The target is a DUF1934 domain-containing protein from Bacillaceae, and the sequence here may represent just one domain of it.

Target sequence: MTASKPVQVIVKTEINQGGDTENLELFTSGEHYVKNNASYLSYHEEHEYGKVKTVVKFRDDEVFIMRSGAVSMKQRFVKDVDTMTNYRTQFGELRLETRTKAISVRMTDGNAGGIIRVQYELQIGEEDSHSHMLTIMFREEKG

The starting design is a 65-residue minibinder: MTMEEFKKRIGEILKDASDVEITQLSPTAVPVRFIFGGQRYRILYINPDLDLKDFADKVEDIVNN

Here is the predicted structure of the unmutated complex.
């Protein structure tokens, strides 16, 4: 396990549903470390109903996102595999189906930063489907 | 930059946008929402120092690129 290093984090999500596009961008800071040949990126989010800690475990062909706090979920992305996630808040629980279409992971020289891209469909119930392009970028802080 | 200066600059940057909202959730979290080019945006900056100038620069980059 390497020592945690502070990083700047940018999380971009493009969501398409029925021709409508929503763009979410988060600028925050976090930590990056490597354990057992997998990278871990952790950062904090702040939602309307509380704080959330997010941990992203990733390697070339698999991404796992765990959120805890005001939102509790574990979402696994594996190319061409459908996975199920329980999404829990103080208002209840939803079951989400994730259909991963593509995963791309690229690290910069010396693991000073990286880019994770995940393209997936998110199914909520029988009639509610969203197309997602998730991009997570991180870079070691100067100084 | 003060919050008042930030809101003024965001208004100038987003003059061609609609439904512009700026909310301060906490001392370190300020979401900005708007509709631009027919698309909905929700931009969140969470930084220990809440560098509002840096955040305004990032919003400007989003709408100009």

The site consists of the target strand from T21 to S29 and a second stretch from H44 to E48. The binder's third strand pairs with the first of these through backbone hydrogen bonds. All structures and effects described here come from computational prediction, not from measurement. Each mutation is made in the binder and judged against the current lead, the best design up to that point.

## Trial 1: R42E

Problem: True or false: the R42E variant is predicted to bind less tightly than the starting design.

Solution: False; predicted binding is roughly equal, and the lead stands. In the binder's third strand, R42 makes backbone hydrogen bonds with target N23 and E25 and rests against target L24. Glutamate keeps the bonds and loses the L24 contact, so this design seems to tolerate both that loss and the reversed charge.

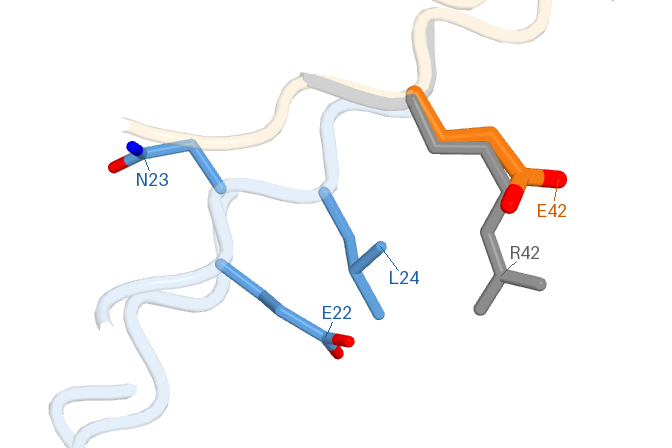
R42E beside target E22, N23 and L24, with the old side chain gray, the new one orange and target residues blue. Each close-up shows one of several predicted models, with close polar atoms joined by dashes; a bond that most other predictions lack is treated as absent in the text.

## Trial 2: Y41N

Problem: Sort Y41N into one of three predicted bins: stronger binder, weaker binder, or no change.

Solution: A much weaker predicted binder, so it is dropped. Y41, in the third strand, lies against target N23. With asparagine, the binder cannot be placed reliably on the target. The aromatic ring may help steady the strand pairing in this particular design.

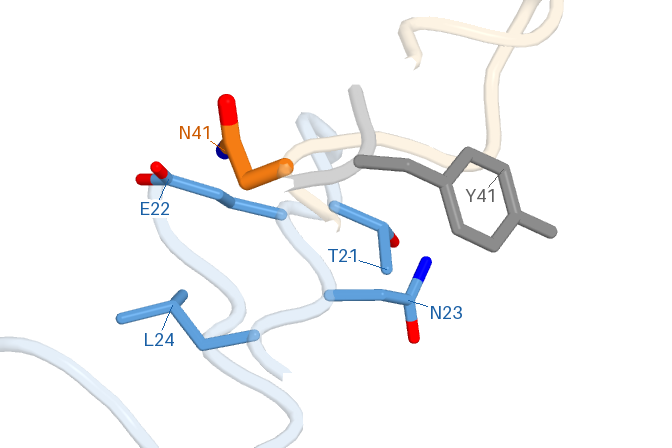
Y41N laid onto the earlier design's pose, near target T21, E22, N23 and L24.

## Trial 3: Q39E

Problem: Make a call on Q39E: keep, cut, or indifferent?

Solution: Indifferent; modelled binding is flat, and Q39 stays. This third-strand residue touches target T21 and hydrogen-bonds to target N23. Glutamate does both as well, plausibly because it has a similar shape and can also accept a hydrogen bond.

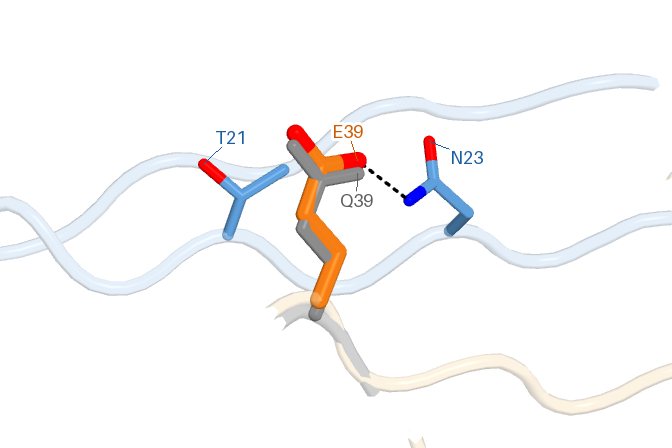
Q39E with target T21 and N23.

## Trial 4: I62H

Problem: How does I62H change predicted affinity for the target?

Solution: It probably lowers it, so I62 remains. From the binder's second helix, isoleucine packs against target E25 and F27. Histidine keeps both contacts, reaches target K12 and hydrogen-bonds to target E25. Elsewhere, binder R40 and N47 gain hydrogen bonds, but binder S26 and A29 lose target E46, and binder L44 loses target L26. The new polar contacts apparently fail to repay this rearrangement.

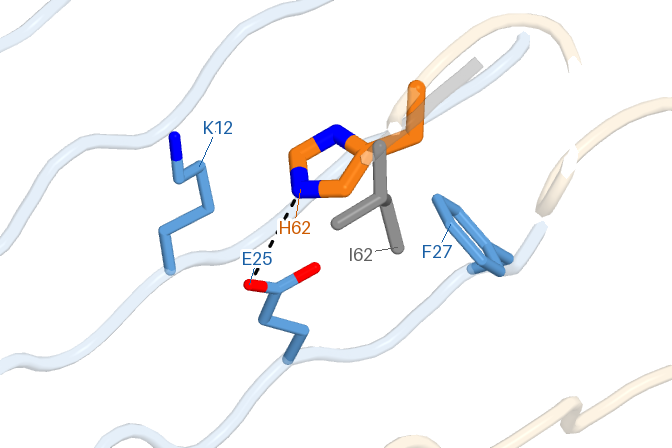
I62H with target K12, E25 and F27, the old binder laid onto the new pose.

## Trial 5: T2N and L44D

Problem: True or false: the variant with T2N and L44D is expected to bind less tightly than the current lead.

Solution: False; it is predicted to bind more tightly and becomes the lead. Binder position 2, in a loop, has no lasting target contact before or after. In the third strand, D44 keeps leucine's backbone bonds to target E25 and F27 and its contact with target L26. Binder N47 newly touches target T28. Neither mutation is tested alone, so neither can take the credit.

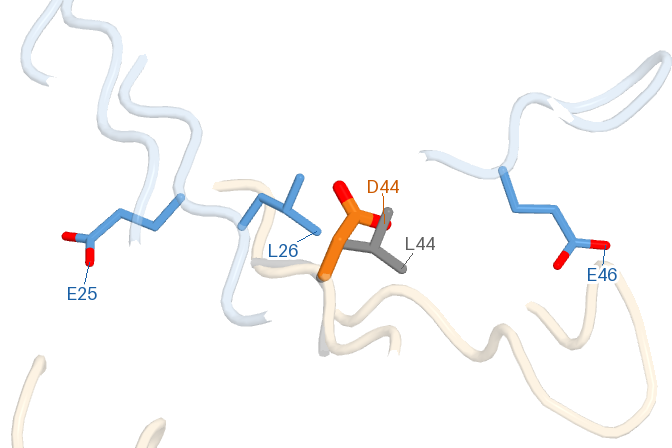
L44D with target E25, L26 and E46.

## Trial 6: R42W and I46L

Problem: Does the prediction class R42W plus I46L as stronger, weaker, or unchanged?

Solution: Weaker in the prediction, and both are discarded. W42 retains arginine's contacts. Further along the third strand, L46 keeps the backbone bonds to target F27 and T28 and the packing against target E45 and E46, but trades target L26 for H44. Binder L25 also loses target E48. Either mutation could be responsible.

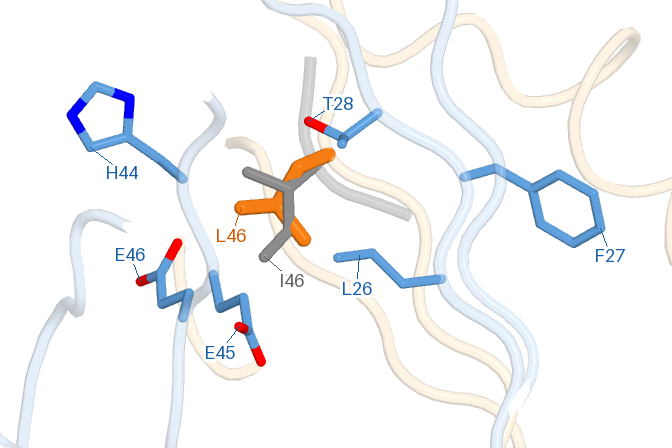
I46L among target L26, F27, T28, H44, E45 and E46.

## Trial 7: N47S

Problem: Keep, cut, or indifferent: what is the call on N47S?

Solution: Keep; computed binding improves, and N47S joins the lead. N47, in a binder loop, touches target T28 and hydrogen-bonds to target S29, whereas serine makes no persistent contact. Meanwhile, binder R33 gains a salt bridge to target E48, and binder R42 leaves target L24. The smaller residue may let the binder settle differently, though the contacts give no clear cause.

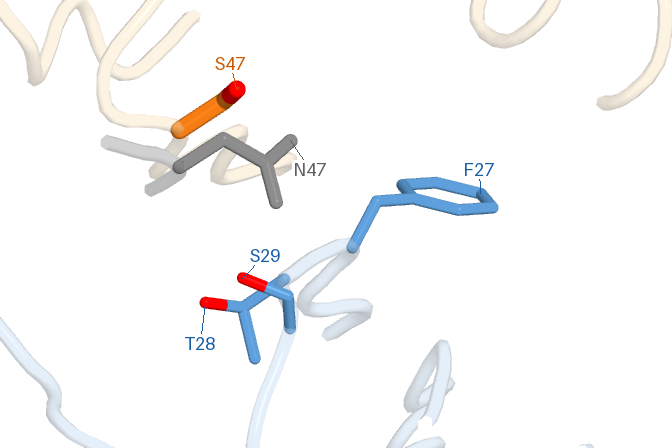
N47S near target F27, T28 and S29.

## Trial 8: R40N

Problem: What does R40N do to expected affinity?

Solution: It probably lowers it, and the lead keeps R40. Both residues pair the third strand's backbone with target T21 and N23 and lie against target E22. Binder R42 regains target L24, while binder R33 loses its salt bridge. One plausible cost is the removal of a positive charge beside the target's acidic E22.

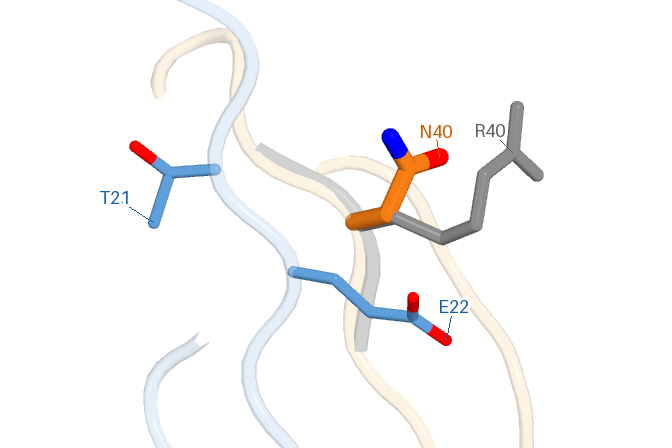
R40N with target T21 and E22.

## Trial 9: R42Y

Problem: True or false: R42Y gives looser modelled binding than the current lead.

Solution: True, it is modelled to bind less tightly and is set aside. Tyrosine preserves the backbone bonds to target N23 and E25 and adds packing against target E22 and L24. The extra contact brings no benefit, and the contacts alone do not explain the decline.

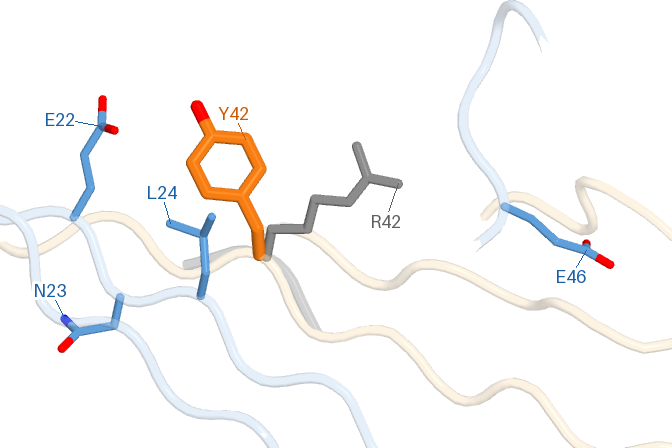
R42Y with target E22, N23, L24 and E46.

## Trial 10: R33H

Problem: Which predicted bin fits R33H: stronger binder, weaker binder, or no change?

Solution: No change, so R33 stays. Histidine at this second-strand position gives up the salt bridge to target E48, while binder R42 regains target L24. The bridge therefore looks dispensable, which cautions against using it to explain trials 7 and 8.

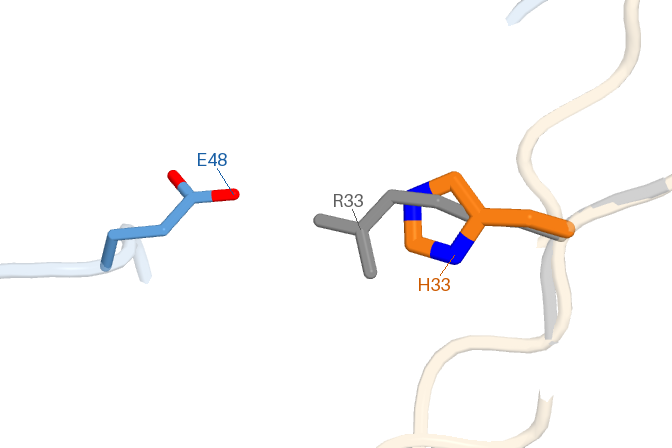
R33H near target E48.

## Trial 11: Q39E

Problem: With T2N, L44D and N47S in place, is Q39E a keep, a cut, or indifferent?

Solution: Indifferent; predicted binding is flat again, and the lead is unchanged. Glutamate reproduces glutamine's contact with target T21 and its hydrogen bond to target N23. Charge appears to matter little here.

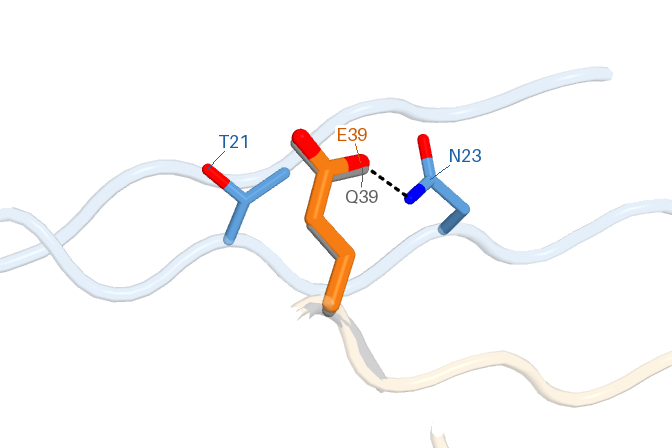
Q39E beside target T21 and N23.

## Trial 12: T23F

Problem: How does T23F affect computed affinity?

Solution: It probably lowers it, so the mutation is dropped. Position 23 of the binder, in its first strand, makes no stable target contact with either side chain. Yet binder L25 and R33 both lose target E48, suggesting that the bulky ring acts indirectly by disturbing the binder's sheet.

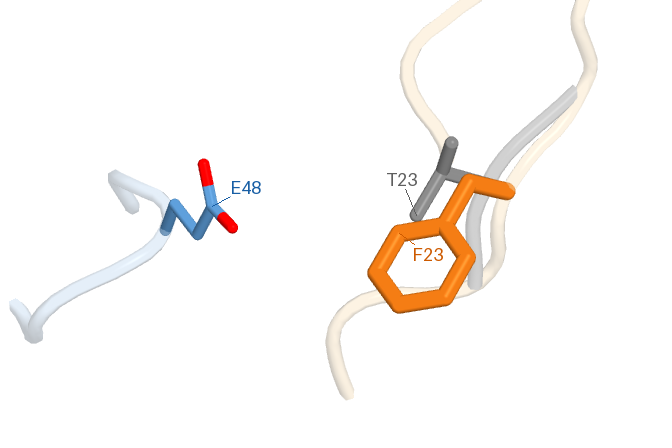
Binder mutation T23F, shown with target E48.

## Trial 13: R42Q

Problem: True or false: the R42Q variant is predicted to hold the target less tightly than the current lead does.

Solution: True, and by a wide predicted margin; R42 stays. Glutamine keeps the backbone bonds to target N23 and E25, but binder L25 and R33 lose target E48, and binder I43 loses target E25. Arginine may help position this lead on an acidic surface. Since the starting design tolerates R42E, any such need must depend on the surrounding sequence.

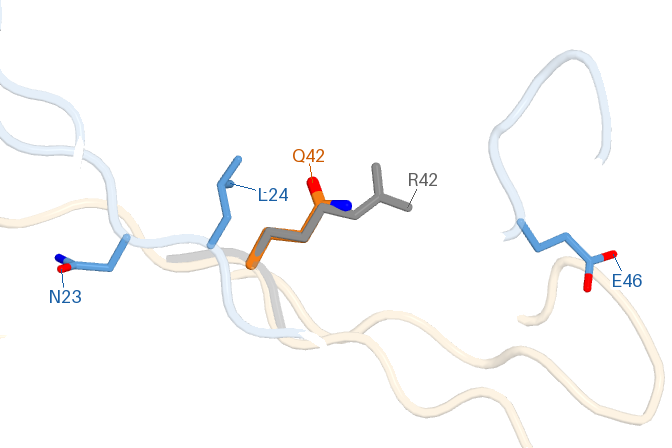
R42Q with target N23, L24 and E46.

## Trial 14: Y41L

Problem: Sort Y41L by its expected binding: stronger, weaker, or no change.

Solution: Expected binding is far weaker, and Y41 is retained. Leucine still touches target N23, but binder L25 loses target E48 and binder I43 loses target E25. In this lead, a smaller hydrophobic side chain seems unable to stand in for the tyrosine ring.

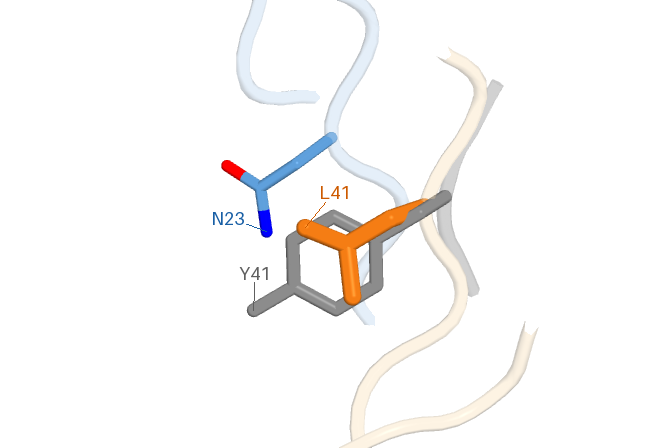
Y41L beside target N23.

## Trial 15: P31V

Problem: Give a verdict on P31V: keep, cut, or indifferent?

Solution: Keep; predicted binding improves greatly, and this variant becomes the lead. Neither residue at this second-strand position stays in contact with the target. Binder R42 regains target L24, while binder I43 loses target E25 and binder I46 loses its backbone bond to target T28. These shifts hardly explain the gain. Proline lacks a backbone NH and fits strands poorly, whereas valine favors them, so a better-formed binder sheet is a reasonable inference.

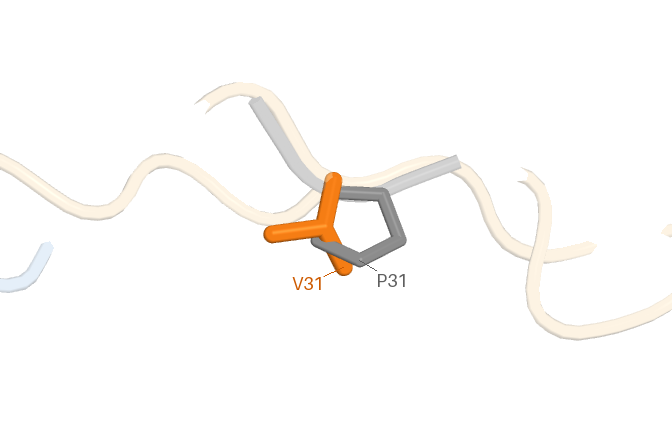
P31V, with no target residue near enough to be drawn.

## Trial 16: K58A

Problem: How does K58A change modelled affinity?

Solution: It probably lowers it, so K58 stays. Lysine in the binder's second helix lies against target F27. Alanine still touches that ring, but its methyl group presumably covers less of it than lysine's long chain does. Losing a positive charge near an acidic target may also count.

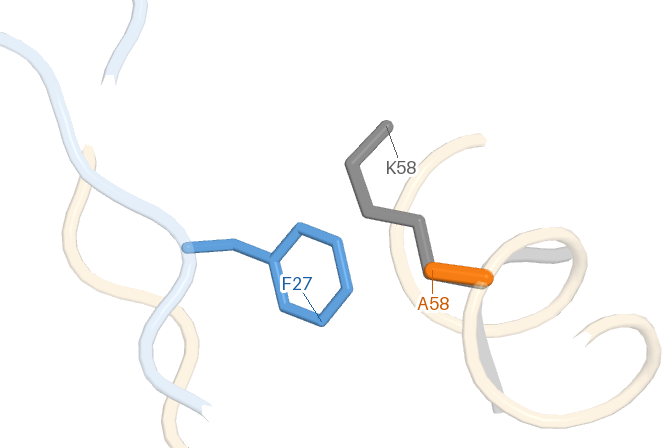
K58A with target F27.

## Trial 17: A29I and K58T

Problem: True or false: A29I together with K58T weakens computed binding relative to the current lead.

Solution: True; computed binding is much weaker, and neither is kept. A29, in the second strand, sits against target E46, which isoleucine only grazes. T58 still meets target F27. Binder S26, R33 and R42 lose contacts with target E46, E48 and L24 respectively, although binder I46 recovers its bond to target T28. Crowding at position 29 and a shorter side chain at 58 could both contribute, but their effects cannot be separated.

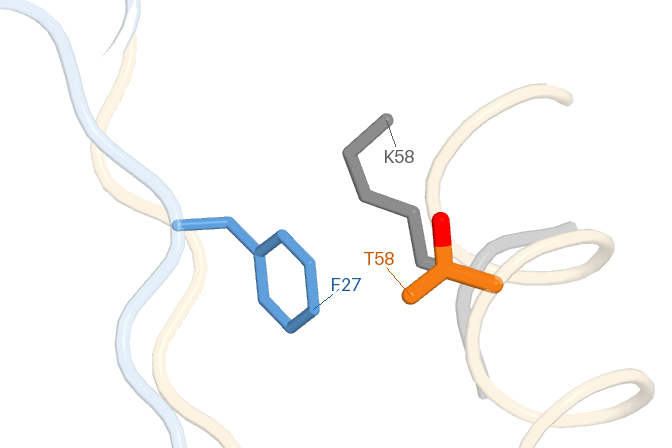
K58T with target F27.

## Trial 18: Y41N

Problem: In the current lead, which predicted bin takes Y41N: stronger binder, weaker binder, or no change?

Solution: No change, and the lead keeps Y41. Asparagine replaces tyrosine's packing against target N23 with a hydrogen bond to it. The same mutation is very costly in trial 2, so the mutations adopted since then may make the interface less reliant on the ring.

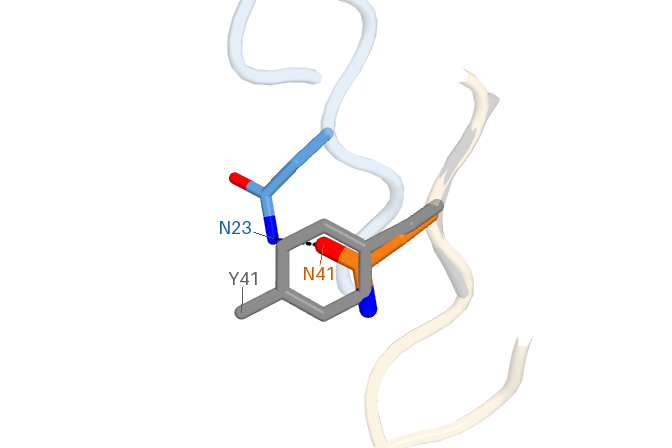
Y41N beside target N23.

## Trial 19: Q39E and D44T

Problem: What is the call on Q39E with D44T: keep, cut, or indifferent?

Solution: Indifferent; expected binding is level, and neither is adopted. E39 keeps the contacts with target T21 and N23. T44 keeps the backbone bonds to target E25 and F27 and still touches target L26, while binder I43 regains target E25. A negative charge at position 44 thus seems unnecessary, at least alongside Q39E.

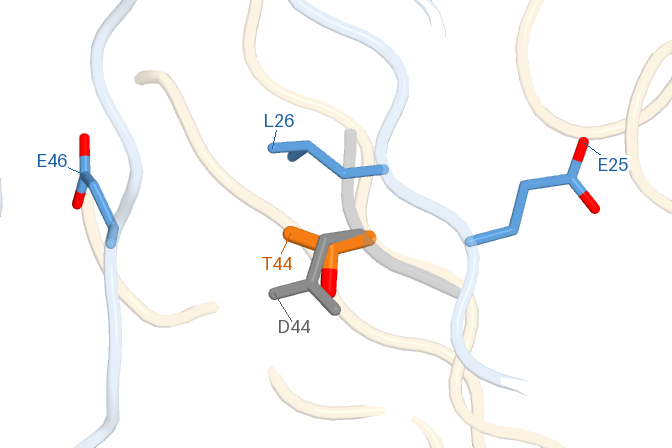
D44T with target E25, L26 and E46.

## What the target wants from a binder

The best design carries T2N, P31V, L44D and N47S. Its interface is confidently modelled, and its predicted binding is far better than that of the starting design.

Final sequence: MNMEEFKKRIGEILKDASDVEITQLSPTAVVVRFIFGGQRYRIDYISPDLDLKDFADKVEDIVNN

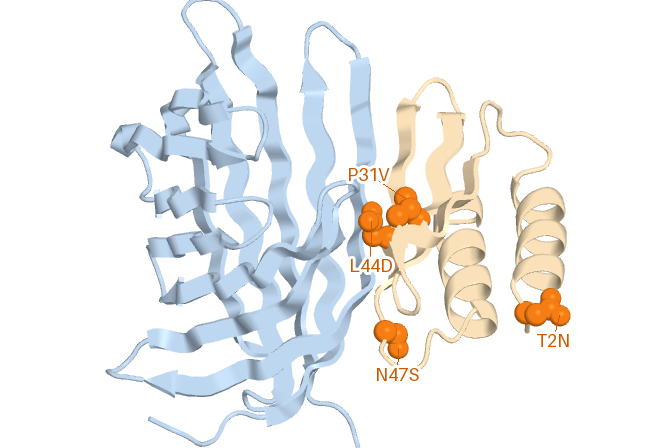
The whole final complex, with the target pale blue, the binder pale orange and the side chains that differ from the start as orange spheres.

The predictions favor a binder strand whose positions 40, 42, 44 and 46 pair backbone to backbone with target T21, N23, E25 and F27. They also favor valine over proline at binder position 31, probably because it supports the sheet behind that strand, and serine over asparagine at loop position 47.

Along the pairing strand, arginine is preferred at 40, beside target E22, and in the later leads at 42, where it finally forms a salt bridge with target E48. Tyrosine is the safest choice at 41, although the best design tolerates asparagine. Position 39 accepts glutamine or glutamate, and 44 appears to accept aspartate or threonine. Isoleucine at 46 spans target L26, E45 and E46, though it is never changed alone.

On either side of the strand, binder I43, Y45, K58 and I62 surround target F27, where the predictions favor lysine's long chain at 58 and a nonpolar side chain at 62. Binder L25, S26 and the small A29 meet target E46, while the salt bridge from binder R33 appears optional.

The predictions argue against phenylalanine at binder position 23, asparagine at 40, leucine at 41, tyrosine or glutamine at 42, alanine at 58 and histidine at 62, as well as the pairs R42W with I46L and A29I with K58T. On this target, they seem to reward a well-supported strand pairing more than extra side-chain contacts.